Q: The target is the flagellar biosynthesis protein FlhA: MPVITLIPELEQILHQTMQASGGESAGIEPGLAERLQTSLSQATQEQELKGEPAVLLTSGVLRSTLAKFVKNTIPSLRVLSYQEIPDEKQIRIVQAVGN

The starting minibinder is: HLSEKERTLKKLEMIIQYIMMARRVVRKFRKELKGLSLEEKLAYVIKKVEEEINSDPEMDRKFREHGLFEDAPNMASYEIKYMLENQ

The predicted pose of the binder on its target:
């Protein structure tokens, strides 16, 4: 299954943001939110051009916040946590977002 | 020659594999984890995942080659703690 991920440094920043904001996506710093939306939108378009599904794989802590964050802006991007992947499923990371 | 980008993506894939092994360990050893503190549960899970990796010579070699015996527990600990708190 092809997946998009966040680089570890970005996941760390978002984890810290979620602790400070109580899990609200509105707590994401606006400049970071803009860059994140742009990067995820571009990664999603790249998957669509290949004819492959666009799936963001993320931590359980971030899953619902990131799903809400992209719901209206990148509706074709599915967001899954590591816990939602079947045990025998093979994962192929096509892109790590966050540079 | 793998690019640095490709090496990074492979390392991330192996960390995800580590997390998925940790999920199986949490399910399998639910009774043994009962009554332990969060940090004790985390250490127990890491130990069991490392035992599983060590039992597979190819996986053991790959984890050693990428320095993942140290890096993977550190990078996976946040998700493992989440699993332990949300059983």

A: All structures and binding outcomes here are a model's predictions, not assay measurements.

Q: The first round is L12S+I16V+R23K, in binder helix 1. L12 rests on target P8, and I16 on target L57, Y82 and I93. R23 hydrogen-bonds to the target backbone at Y82, Q83 and I85 and forms a salt bridge with D87. What happens?

A: Computed binding goes up, making this the running best. S12 only grazes the target, V16 retains target Y82 and I93, and K23 keeps the I85 bond and D87 bridge. Smaller side chains may let the helix settle better, though no replacement can be credited alone.

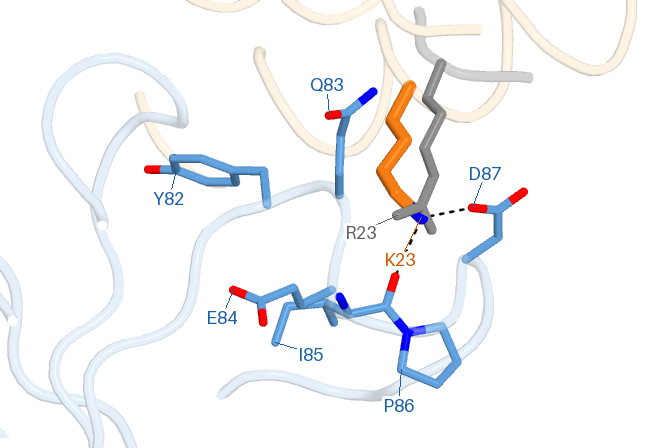
R23K beside target Y82, Q83, I85 and D87, with the old side chain gray, the new one orange and target residues blue. In every panel, a dashed line is a polar contact in that particular model; the discussion ignores those that don't recur across predictions.

Q: What about K23D+E79K? K23 pairs with target D87, while E79, in binder helix 4, lies against target S59 and Y82 and hydrogen-bonds to the G60 backbone.

A: Computed binding goes down sharply. K79 gains a salt bridge to target E11 but loses the G60 bond. D23 gives up both the I85 bond and the bridge, and target D87 probably repels it.

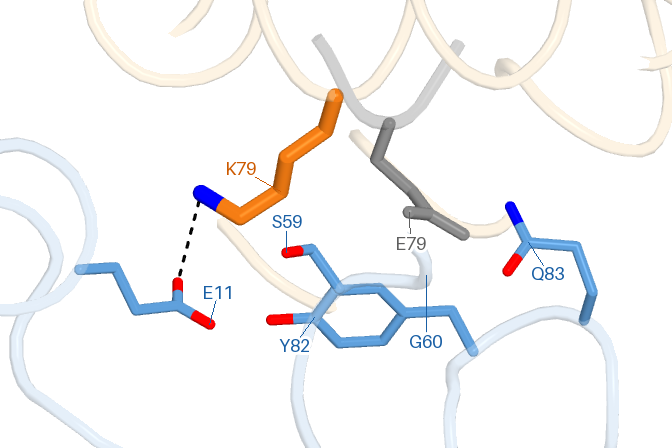
E79K with target E11, S59, G60 and Y82.

Q: And I19M+K23H+M83Q? Binder I19 touches target Y82, K23 holds target I85 and D87, and binder M83 meets target Q83.

A: This takes computed binding down. The new residues at 19 and 83 keep their partners, but H23 reaches only target Q83. Histidine, shorter and mostly uncharged, is the likeliest cause.

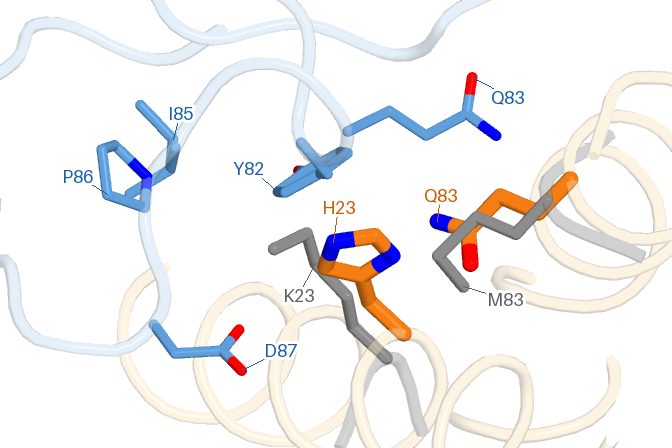
K23H and M83Q near target Q83, I85 and D87.

Q: How does M20I+Y82S fare? Binder M20 contacts target Y82, I85 and I91, and the binder's own Y82 covers target G60, V61 and Q83.

A: Down goes computed binding. Both I20 and S82 hardly reach the target, so lost packing in either patch could be responsible.

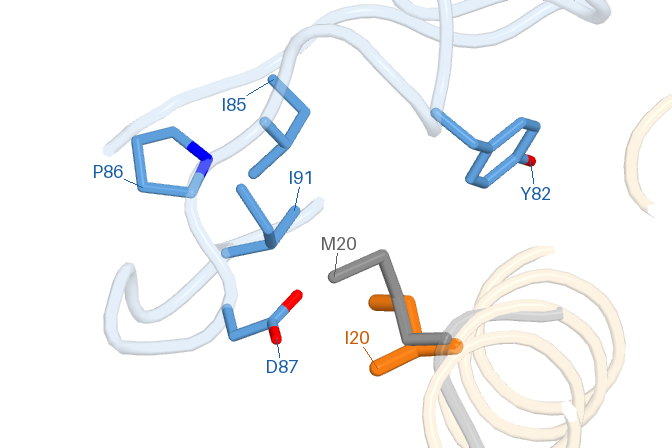
M20I facing target Y82, I85 and I91.

Q: Take Y82T+N86A. Binder Y82 spans target G60, V61 and Q83, and N86, in a binder loop, just brushes Q83.

A: Computed binding goes down. A86 stays marginal, while T82 only skims what tyrosine covered. That suggests this surface needs a large side chain.

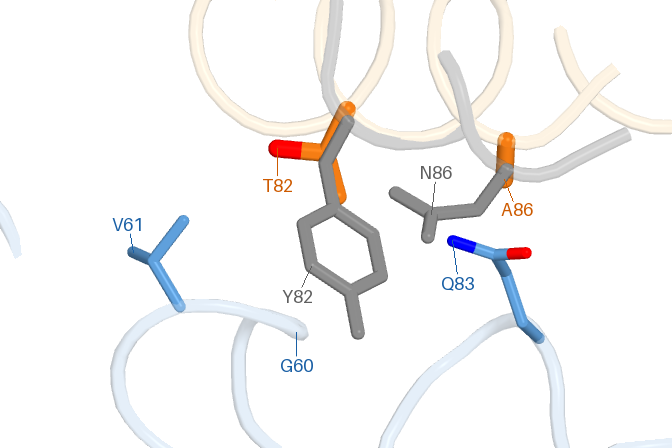
Y82T and N86A by target G60, V61 and Q83.

Q: What does L9I+E79D do? Binder L9 sits on target I93 and Q95, and E79 bonds to the target's G60 backbone.

A: It sends computed binding down. I9 keeps both contacts. D79 bonds to target S59 instead of G60 and lies near the like-charged E11, so glutamate's extra length probably matters.

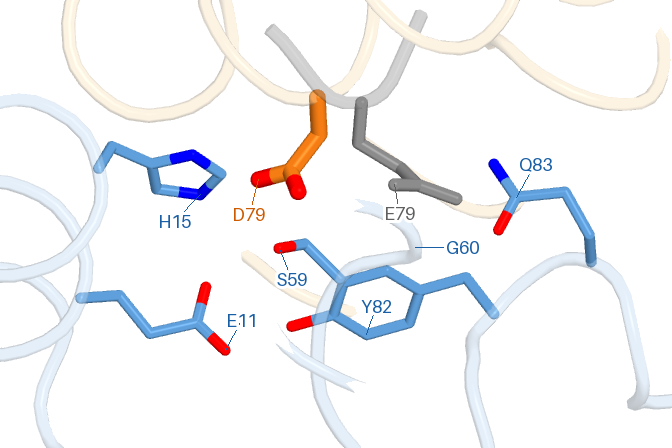
E79D among target E11, S59 and G60.

Q: Next is S12T+I15V. Binder S12 lightly touches the target around P8 and A96, and binder I15 leans on P8.

A: Computed binding holds about level, so the running best stays. T12 nestles against target P8 and A96, and V15 still meets P8. A methyl group more or less seems tolerable here.

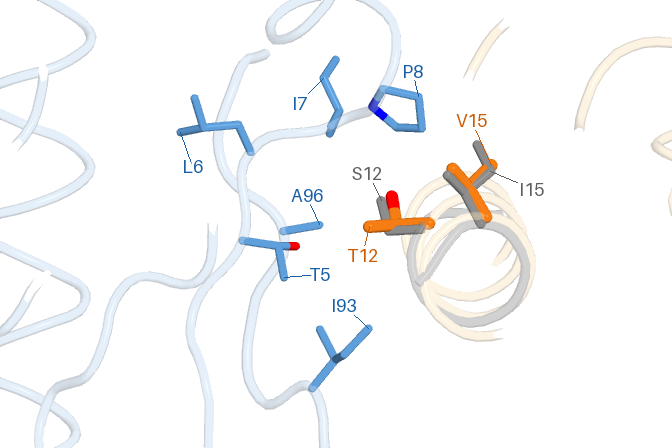
S12T and I15V around target P8 and A96.

Q: What about E79R+Y82L, both in binder helix 4? E79 bonds to target G60, and binder Y82 lies over target G60, V61 and Q83.

A: Computed binding goes far down. R79 bonds to the target's L6 backbone and Y82 and pairs with E11, while L82 meets target H15 and V61. These new links apparently cannot make up for leaving G60 and Q83.

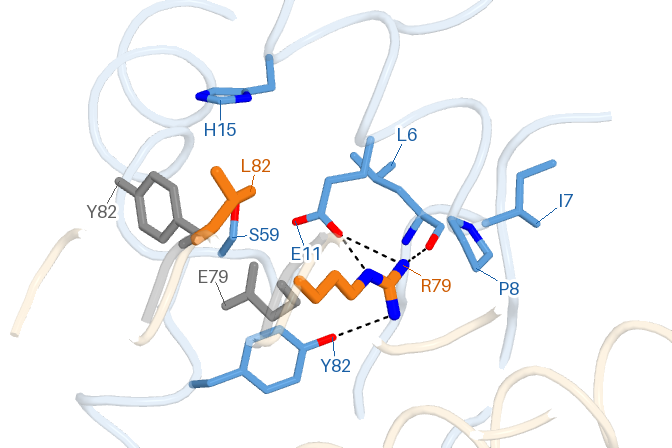
E79R and Y82L near target L6, E11, H15 and Y82, with the old binder laid onto the new pose.

Q: And E13M+R27N? Binder E13 rests on target I93, and R27 forms a salt bridge with target D87.

A: There is little change in computed binding, and neither is kept. M13 still touches I93, and N27 hydrogen-bonds to D87. With binder K23 still in place, a second positive charge may be dispensable.

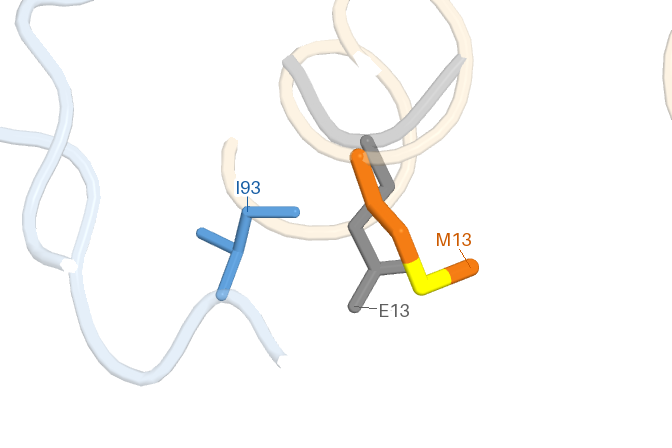
E13M next to target I93.

Q: How about S12Y+I19F? Binder S12 skims target P8 and A96, and I19 contacts target Y82.

A: Computed binding goes down steeply. Y12 presses on target P8 and A96, and F19 on target Y82 and Q83, but binder T8, V16 and M20 each lose a contact. The rings may wedge helix 1 out of place.

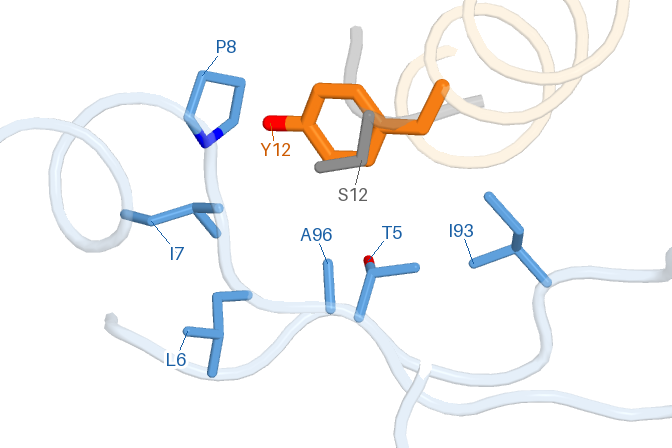
S12Y beside target I7, P8 and A96.

Q: Consider M20F+M75Y. Binder M20 lies on target Y82, I85 and I91, and M75, in helix 4, on target P8.

A: Computed binding goes up, and both join the running best. F20 keeps those partners and adds target L57, plausibly filling the hydrophobic patch more fully. Y75 extends from target P8 to E9 and Q12, hydrogen-bonding to E9. Either or both could supply the gain.

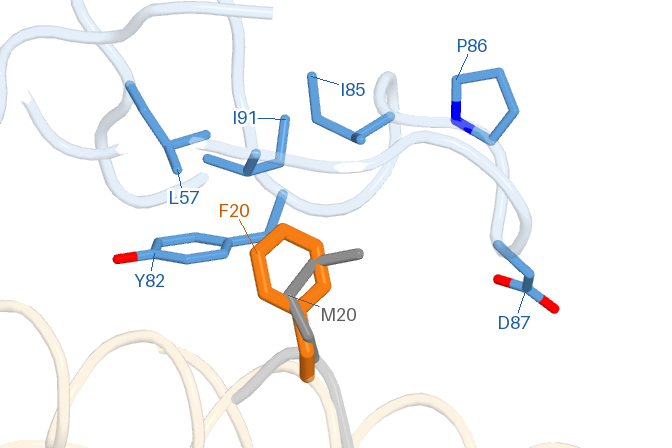
M20F amid target L57, Y82, I85 and I91.

Q: What follows from I15Y+Y78H? Binder I15 touches target P8, and binder Y78 touches target H15.

A: Computed binding stays much the same, so the running best stands. Binder Y15 adds a hydrogen bond to target E11, and H78 keeps its partner. However, binder T8, K11 and F20 each lose a contact, perhaps cancelling any benefit.

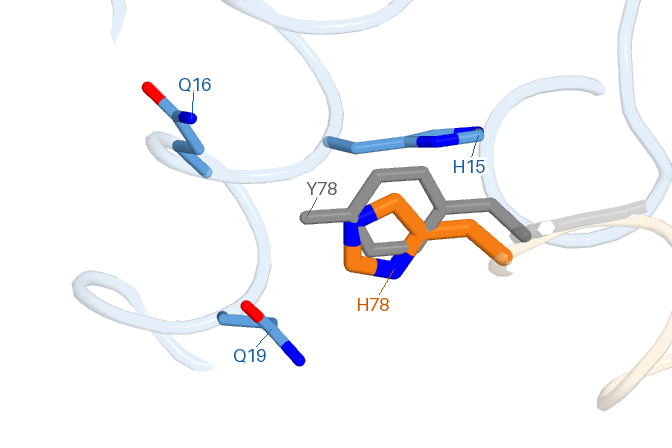
Y78H near target H15, Q16 and Q19.

Q: And S12D+R27A+E79V? Binder S12 brushes target T5 through P8 and A96, R27 pairs with target D87, and E79 bonds to target G60.

A: They push computed binding a long way down. D12 bonds to target T5, but A27 has no stable partner, and V79 cannot hydrogen-bond through its side chain. Those losses may combine with the cost of a charge beside nonpolar target residues.

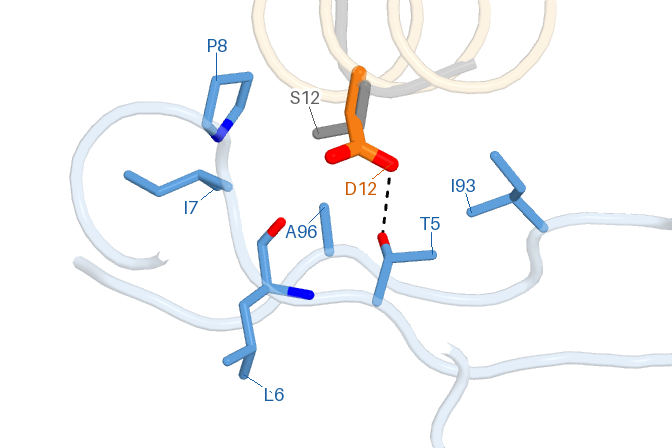
S12D with target T5, P8 and A96.

Q: What of L9Y+I19W+E79H? Binder L9 contacts target I93 and Q95, I19 target Y82, and E79 target S59, G60 and Y82.

A: Computed binding goes down heavily. Y9 bonds to the target's I93 backbone, W19 spreads onto target E11 and T58, and H79 bonds to target E11 and S59. The missing G60 bond and crowding at binder position 19 are plausible causes.

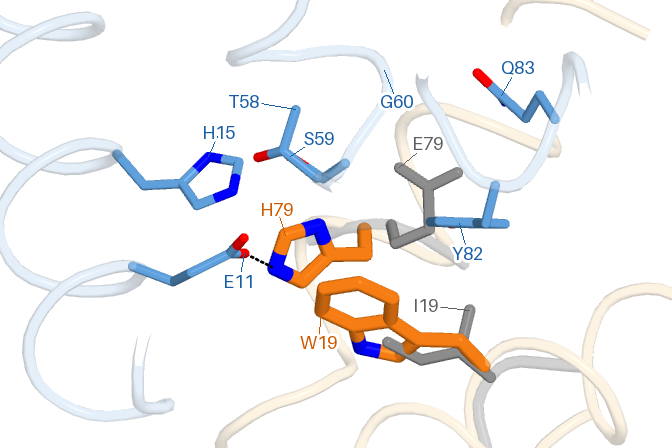
E79H and I19W around target E11, T58, S59 and Y82.

Q: Now K11Q+R27L+E79F. Binder K11 touches target P8 and pairs with E9, R27 pairs with target D87, and E79 bonds to target G60.

A: By a wide margin, computed binding goes down. Q11 loses steady contact, L27 scarcely reaches D87, and F79 lies against target E11, S59 and Y82 without the G60 bond. Removing that bond and both salt bridges probably costs more than the ring offers.

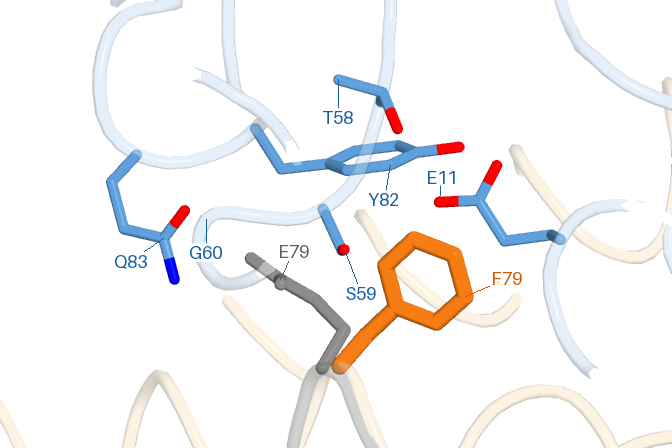
E79F by target E11, S59, G60 and Y82.

Q: How does V16T+Y78P do? Binder V16 sits against target Y82 and I93, and Y78 against target H15.

A: Computed binding is essentially unchanged, and the pair is set aside. T16, shaped much like valine, keeps both partners. P78 still meets H15, hinting that the aromatic ring is unnecessary.

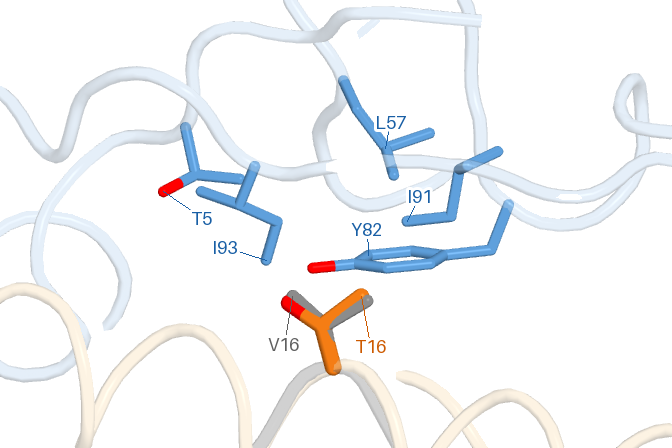
V16T near target L57, Y82 and I93.

Q: And D60N+Y78P? D60, in binder helix 3, has no lasting target contact, while Y78 rests on target H15.

A: Computed binding goes up, giving a new running best. N60 also stays off the target and P78 still touches H15, so the contacts do not explain the gain. Y78P brought no gain alongside V16T, which hints at a role for D60N without isolating it.

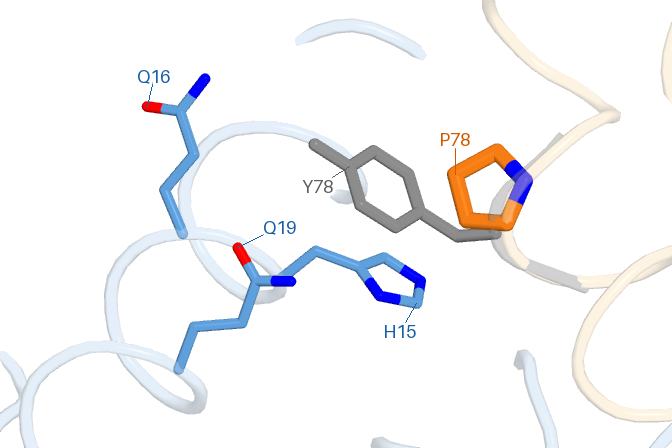
Y78P beside target H15, Q16 and Q19.

Q: Which design is best overall?

A: That one, carrying L12S+I16V+M20F+R23K+D60N+M75Y+Y78P. Its computed binding is far above the starting design's, and its interface is confidently predicted.

Its sequence is: HLSEKERTLKKSEMIVQYIFMAKRVVRKFRKELKGLSLEEKLAYVIKKVEEEINSDPEMNRKFREHGLFEDAPNYASPEIKYMLENQ

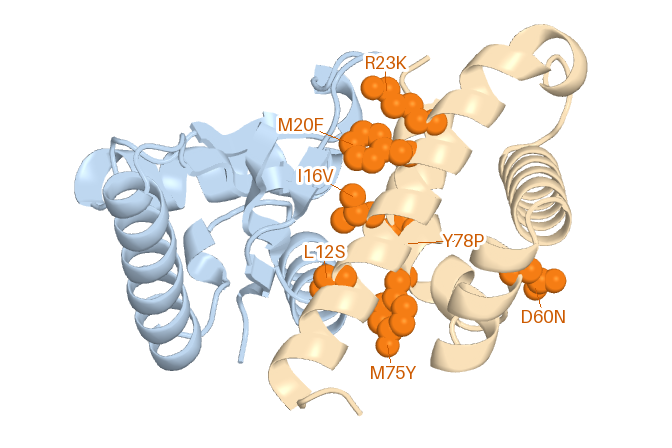
The final complex, with the target pale blue, the binder pale orange and side chains that differ from the start as orange spheres.

Q: What does this target want from a binder?

A: Every round combined replacements, so single-position preferences are inferences. In binder helix 1, the predictions favor phenylalanine at 20 against target L57, Y82, I85 and I91, supported by modest side chains at 16 and 19. They favor serine or threonine at 12, and lysine at 23 to reach the target's I85 backbone and D87, with arginine or asparagine at 27 also engaging D87.

In binder helix 4, they favor tyrosine at 75 over target P8 and Q12, and tyrosine at 82 over target G60, V61 and Q83. The most consistent preference is glutamate at 79: every alternative tried loses the bond to target G60 and comes with lower computed binding. Binder positions 13, 15 and 78 look more tolerant.

The predictions argue against rings at binder position 19, bulk or negative charge at 12, aspartate or histidine at 23, smaller side chains at 82, and trading the G60 backbone bond for contacts with target E11.